# Fitting a helical minibinder to maize Golgin candidate 2

An exposed helix poses an awkward chemical problem. It has no deep pocket to fill, and its nonpolar side chains lie among charged and polar ones that are comfortable in water. A binder has to cover the greasy patches while accommodating their neighbors. Our site is such a surface, on Golgin candidate 2 from Zea mays.

Target sequence, possibly one domain of the protein: MFQASELQTSMIETLEAVEIEKQRHHNTRMEALARLARLEVTNGELAKSLAREQWELEVQVDQVAQLREEVELKKLAQDKYRRKLTKIQKTSAPPVDEVSNQLTFA

Starting minibinder, 66 residues long: SEEELEEIQERIEELFDAIEDLLEAAAEVEAQAPKMPPKEVIERLKAIVERIRDLLAEAEEAAAEL

Modelled complex:
Amino acid sequence: MFQASELQTSMIETLEAVEIEKQRHHNTRMEALARLARLEVTNGELAKSLAREQWELEVQVDQVAQLREEVELKKLAQDKYRRKLTKIQKTSAPPVDEVSNQLTFA
Amino acid sequence: SEEELEEIQERIEELFDAIEDLLEAAAEVEAQAPKMPPKEVIERLKAIVERIRDLLAEAEEAAAEL
């Protein structure tokens, strides 16, 4: 009766189990590396999206600043025009016809 | 008529008063921006800018009637 045959079979089964476990560890490590790579790509895409939002915000702030200047210039032009019309109306106003007044009269 | 001219100028003044209120609202949005999502700040400033441009166009149309 050969216990050597039983020991050989047990050793073969143990070596096969070790190889299966090595393969599972390799597969787990490769999956972890793939997840890390996908996260790095996602982080890069998020960083680009954030940069575009910051740029657009700066554009809108600049638009408001430009409008403030444009509004000030147009207010000044309107105020000058209004003053010019007031002067013309004062010099063109008809004289008061009567200090009296008309009574009233008829 | 002088009454029509005064009415047009009063309308122009009211339009510029409304524009100043909108510029103040834009300044408040800018001051609160660090506490807000950037997308919301962008949307609010865009809406304010568009409204100011519309009121400026109305003021120019009214001024052309003078």
């Amino acid at each position: 009766m050969f216990q050597a045959s039983e020991l050989q079979t047990s050793m073969i089964e143990t070596l096969e189990a070790v190889e299966i476990e090595k393969q599972r560890h390799h597969n787990t490590r490769m999956e972890a590396l793939a997840r890390l790579a996908r996260l790095e790509v996602t982080n890069g895409e998020l960083a680009k999206s954030l940069a575009r939002e910051q740029w657009e915000l700066e554009v809108q702030v600049d638009q408001v600043a430009q409008l403030r200047e444009e509004v000030e210039l147009k207010k000044l032009a309107q105020d000058k025009y209004r003053r010019k019309l007031t002067k013309i109306q004062k010099t063109s106003a008809p004289p008061v016809d009567e200090v009296s007044n008309q009574l009233t009269f008829a | 008529s002088e009454e029509e001219l005064e009415e047009i100028q009063e309308r122009i003044e009211e339009l510029f008063d409304a524009i100043e209120d909108l510029l103040e609202a834009a300044a408040e949005v800018e001051a609160q921006a660090p506490k807000m999502p950037p997308k919301e700040v962008i949307e609010r400033l865009k809406a304010i800018v568009e409204r100011i441009r519309d009121l400026l166009a109305e003021a120019e149309e009214a001024a052309a009637e003078l």

The binder lays two helices along the target, whose Leu57, Val64, Leu67 and Val71 sit among residues such as Gln60, Arg68, Lys74 and Lys75. Each round alters the best design so far, called the reference, and is compared with it. All structures and binding effects here are computed predictions, and none has been measured.

## Round 1: E30I

When E30I is introduced into the starting design, predicted binding improves. Glu30, on the binder's first helix, forms a salt bridge with target Arg68, whereas isoleucine rests against target Val61. Binder Gln9 also loses touch with target Arg82. Covering a nonpolar patch is probably worth more here than an ion pair that competes with water. This design becomes the reference.

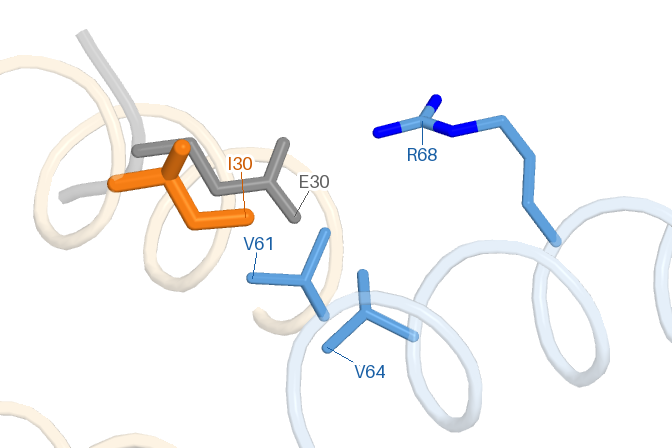
E30I beside target Val61, Val64 and Arg68, with the old side chain in gray, the new one in orange and target residues in blue. Dashes in these pictures mark polar contacts in a single prediction; a bond that most other predictions lack is treated as absent in the text.

## Round 2: L45F

The L45F mutant shows sharply diminished predicted binding. Leu45, on the binder's second helix, lies against target Gln60. With phenylalanine there, the binder cannot be placed reliably on the target, so there are no new contacts to inspect. The rigid ring may be too large for the space. Leu45 stays.

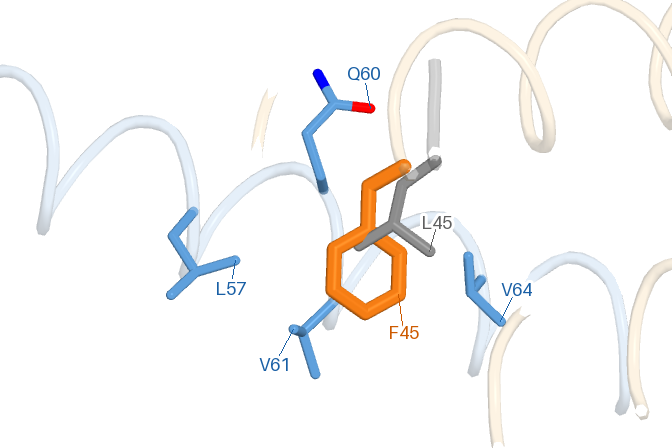
L45F with target Leu57, Gln60, Val61 and Val64.

## Round 3: F16D

F16D is a large predicted regression from the reference. Phe16, on the binder's first helix, spreads across target Val71, Lys74, Lys75 and Gln78, while the aspartate variant has no dependable binding geometry. An acid might seem a natural partner for lysines, but their long hydrocarbon stems also offer a nonpolar surface, which the ring probably exploits. Phe16 is retained.

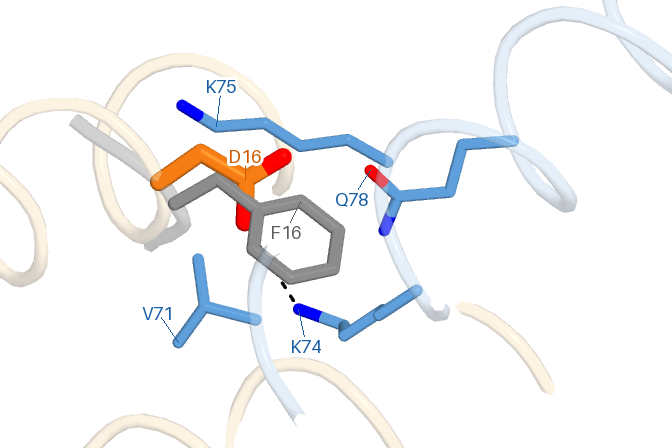
F16D with target Val71, Lys74, Lys75 and Gln78.

## Round 4: V49I

When V49I is applied, binding is expected to strengthen. Val49, on the binder's second helix, touches target Gln63 and Leu67. Isoleucine keeps Leu67 and trades Gln63 for target Gln60 and Val64. Elsewhere, binder Ile30 gains target Val64, and binder Leu56 loses target Lys74. The extra carbon plausibly fills a small gap over the target's nonpolar stripe, and the change is carried forward.

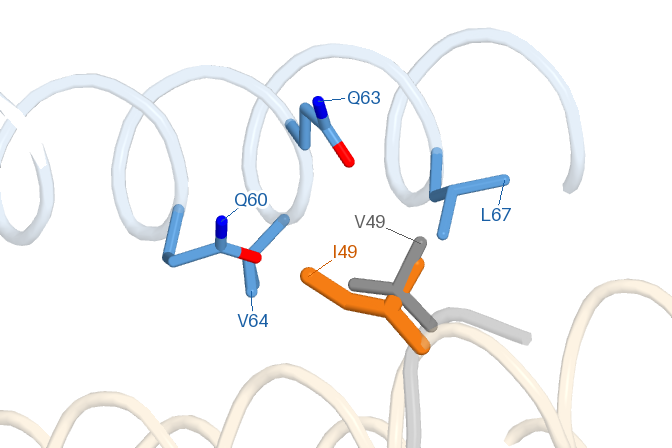
V49I with target Gln60, Gln63, Val64 and Leu67.

## Round 5: I12S

Introducing I12S into the reference greatly weakens predicted binding. Ile12, on the binder's first helix, leans on target Gln78, and the serine version yields no trustworthy complex. A small hydroxyl side chain probably cannot replace that packing, and it may also destabilize the binder's helix. The change is dropped.

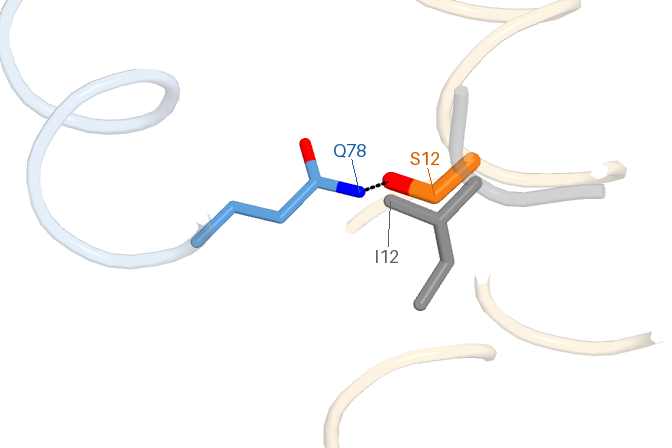
I12S with target Gln78.

## Round 6: A26M

For the A26M mutant, computed binding is much diminished. Ala26, on the binder's first helix, sets its methyl group against target Val64. Methionine leaves the binder's placement uncertain, suggesting that the helices approach too closely here for a long side chain, even a hydrophobic one. Ala26 remains.

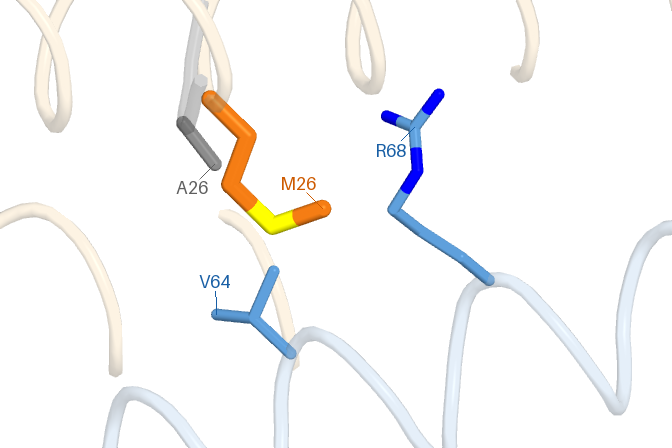
A26M with target Val64 and Arg68.

## Round 7: L45N, I52W and L56W

Together, L45N, I52W and L56W mark a large step back in predicted binding. In the reference, binder Leu45, Ile52 and Leu56 line the second helix and meet target Gln60, Leu67 and Val71, respectively. No reliable arrangement emerges for the variant. The tryptophans may crowd the interface, or asparagine may remove useful nonpolar surface, but their effects cannot be separated. None is kept.

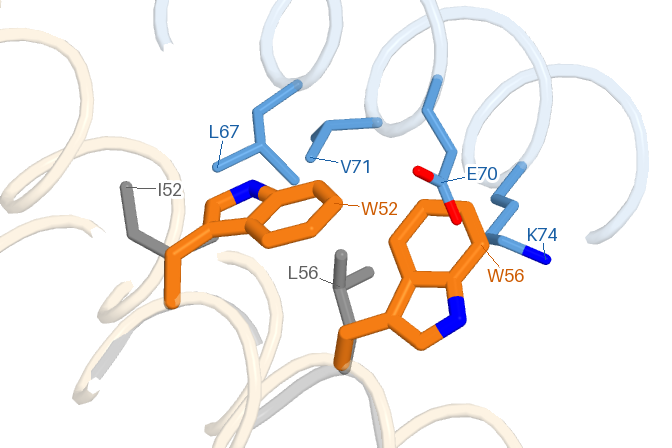
L56W and I52W, laid onto the earlier design's pose, with target Leu67, Glu70, Val71 and Lys74.

## Round 8: I42K

With I42K applied, binding is expected to stay about the same. Ile42, on the binder's second helix, contacts target Glu53, Glu56 and Leu57. Lysine instead makes a salt bridge with Glu56 and a backbone hydrogen bond with target Gln60.

Binder Ile49 picks up target Gln63, but binder Glu13 loses its salt bridge to target Arg82, and binder Phe16 and Val41 part from target Val71 and Leu57, respectively. Gains and losses appear to cancel, and the reference keeps Ile42.

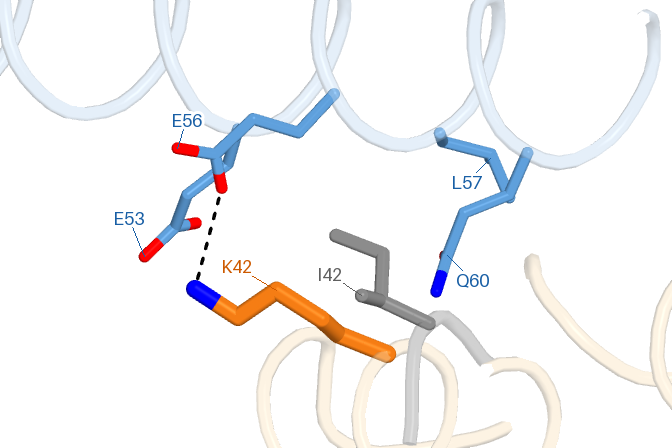
I42K with target Glu53, Glu56, Leu57 and Gln60.

## Round 9: I30T

When I30T enters the reference, modelled binding weakens. Binder Ile30 covers target Val61 and Val64, while threonine only grazes Val61. Both side chains branch near the backbone, so isoleucine's advantage probably lies in its reach and nonpolar character. Ile30 stays.

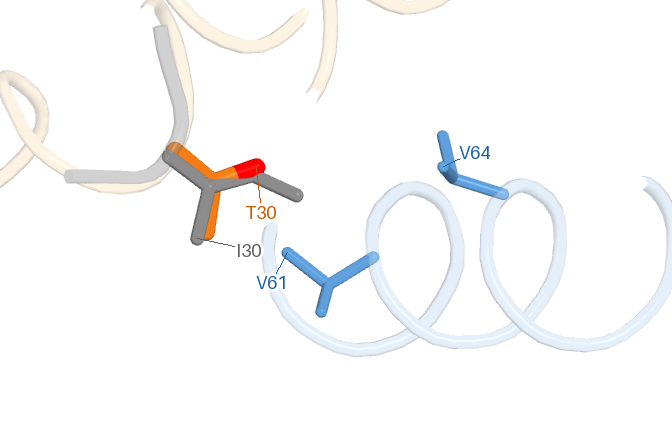
I30T with target Val61 and Val64.

## Round 10: I42V

The I42V mutant essentially preserves predicted binding. The shorter valine gives up target Glu53 but still meets Glu56 and Leu57. Taken with the lysine result, this suggests a tolerant position near the end of the interface. The reference is unchanged.

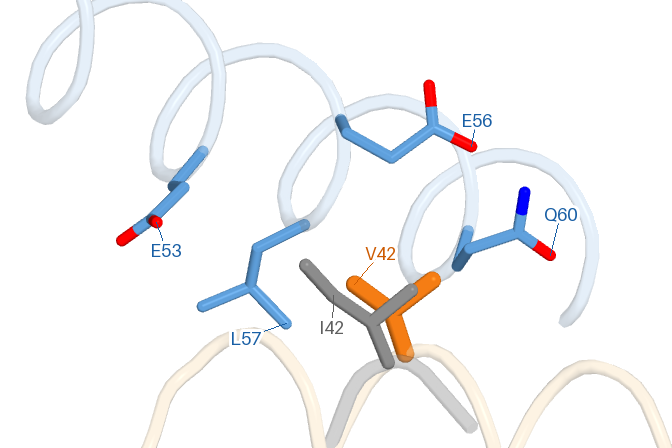
I42V with target Glu53, Glu56, Leu57 and Gln60.

## Round 11: I49F

I49F falls far below the reference in predicted binding. Binder Ile49 nestles among target Gln60, Val64 and Leu67, whereas phenylalanine gives no credible docked structure. Since isoleucine outperforms both valine and phenylalanine, the space seems to admit one more carbon than valine offers, but not a ring. Ile49 is retained.

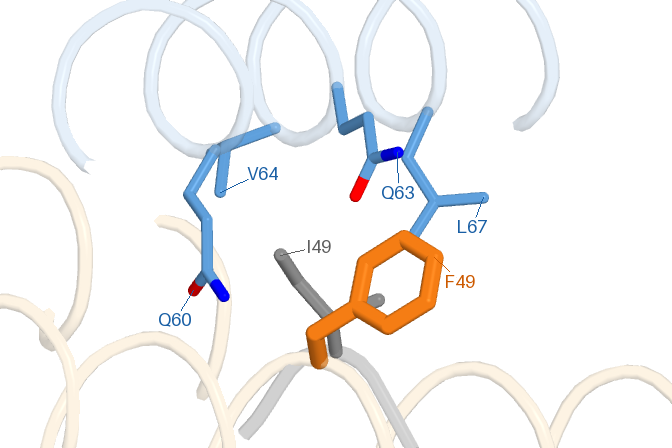
I49F with target Gln60, Gln63, Val64 and Leu67.

## Round 12: E20D

Once E20D is applied, binding is predicted to strengthen. Glu20, on the binder's first helix, forms a salt bridge with target Lys75 while sitting near the like charge of target Glu72. The shorter aspartate does the same, and binder Ile49 loses its contact with target Gln60. These contacts do not explain the gain. Asp20 joins the reference.

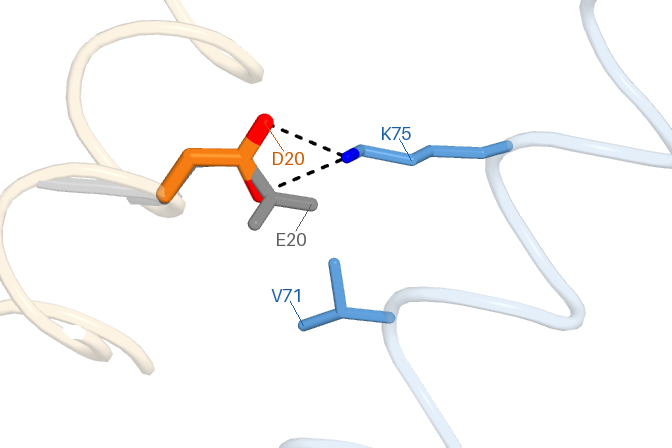
E20D with target Val71 and Lys75.

## Round 13: A26N

Putting A26N into the reference severely weakens predicted binding. Where binder Ala26 fits against target Val64, asparagine leaves the complex poorly defined. A polar and a nonpolar replacement have now fared similarly, which points to size as the likely shared problem. The alanine stays.

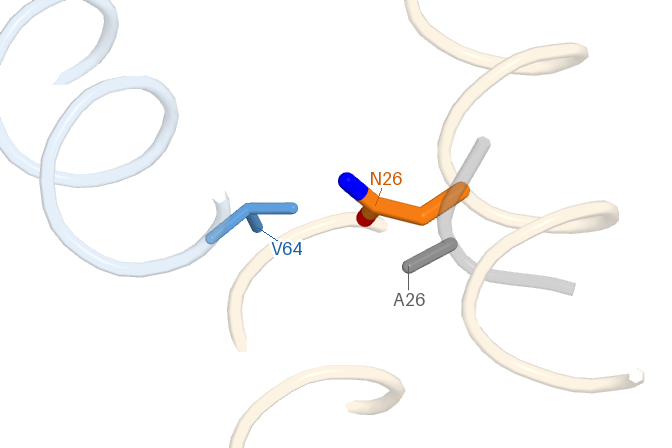
A26N with target Val64.

## Round 14: K46S, I52L and L56M

The mutant combining K46S, I52L and L56M has diminished predicted binding. On the binder's second helix, Lys46 lies along target Gln60, which serine scarcely reaches. Binder Leu52 preserves the contact with target Leu67, and binder Met56 extends beyond target Val71 to Leu67, Glu70 and Lys74.

Elsewhere, target Gln60 gains a backbone hydrogen bond with binder Ile42 and contact with binder Ile49, and binder Asp20 is no longer close to target Glu72. However, binder Ile30 and Val41 lose target Val64 and Leu57, respectively. Those nonpolar losses may outweigh the additions, though no single change can be blamed. All are set aside.

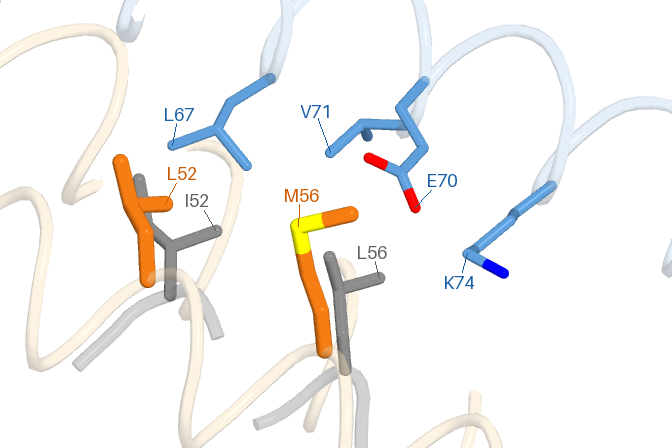
L56M and I52L with target Leu67, Glu70, Val71 and Lys74.

## Round 15: P34G, V41A and A59L

The combination of P34G, V41A and A59L is a predicted improvement on the reference. Position 34, on the binder's first helix, makes no lasting target contact as either proline or glycine. On the second helix, Val41 rests on target Leu57, which alanine only brushes. Binder Leu59 reaches target Lys74, whereas Ala59 has no consistent partner. Binder Ile49 also regains target Gln60, while binder Leu56 loses target Val71.

Leucine against the lysine's stem could help, as could a more flexible backbone near the binder's turn, but this round isolates neither. All three changes are carried forward.

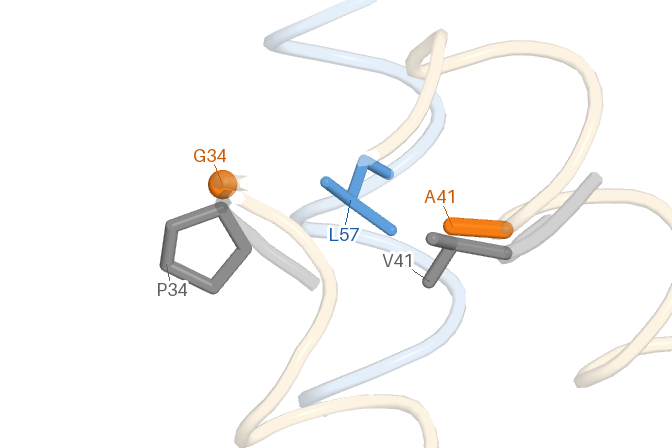
V41A and P34G with target Leu57.

## Round 16: D20E

When D20E is applied, predicted binding persists essentially unchanged. Both acids pair with target Lys75, and glutamate again comes near target Glu72. Undoing round 12 has no clear cost, so aspartate's earlier advantage may depend on the surrounding design. The reference keeps Asp20.

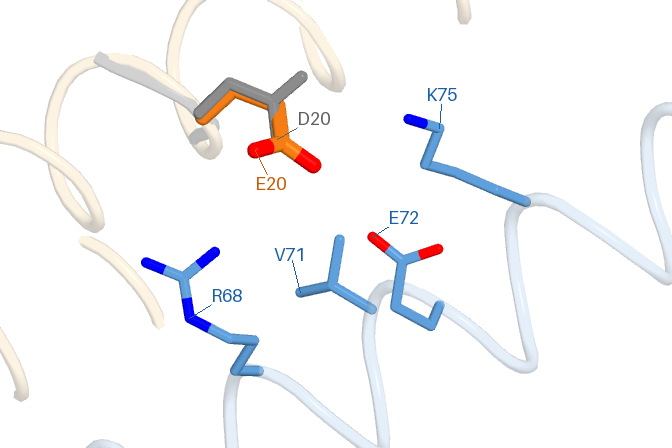
D20E with target Arg68, Val71, Glu72 and Lys75.

## The resulting design

The best design overall comes from round 15 and carries E20D, E30I, P34G, V41A, V49I and A59L. Its predicted binding is far better than that of the starting design, with moderate confidence in the modelled interface.

Final sequence: SEEELEEIQERIEELFDAIDDLLEAAAEVIAQAGKMPPKEAIERLKAIIERIRDLLAELEEAAAEL

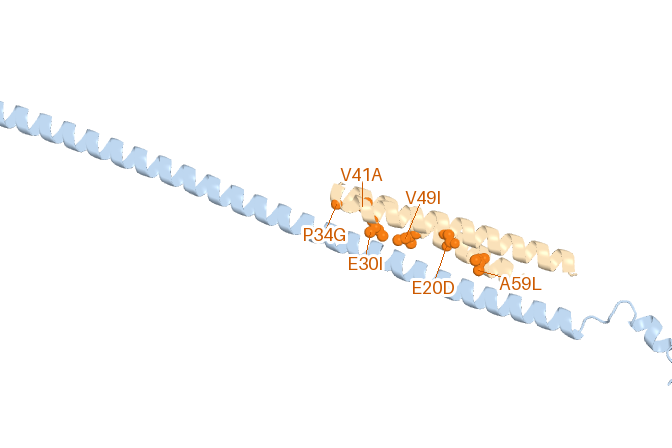
The whole final complex, with the target in pale blue, the binder in pale orange and side chains that differ from the start as orange spheres.

## What this target wants

The predictions favor nonpolar side chains sized closely to their spaces. On the binder's first helix, that means Ile12 against target Gln78, Phe16 across target Val71 and the nearby lysines, a small Ala26 opposite target Val64, and Ile30 over target Val61 and Val64. On the second, they favor medium aliphatic residues: Leu45 at target Gln60, and Ile49 among target Gln60, Val64 and Leu67. Binder Ile52, Leu56 and Leu59 continue that surface, although they are tested only in combinations.

Polar contacts flank this core. Either acid at binder position 20 pairs with target Lys75. Binder Arg53 hydrogen bonds to target Gln63, and binder Glu60 pairs with target Lys74, though neither is varied. Binder position 42 accepts isoleucine, valine or lysine about equally.

The predictions argue against phenylalanine at binder positions 45 and 49, larger residues at 26, and small polar or charged replacements at 12, 16 and 30. Despite the target's many charges, they favor a binder that covers its nonpolar stripe snugly without overfilling it.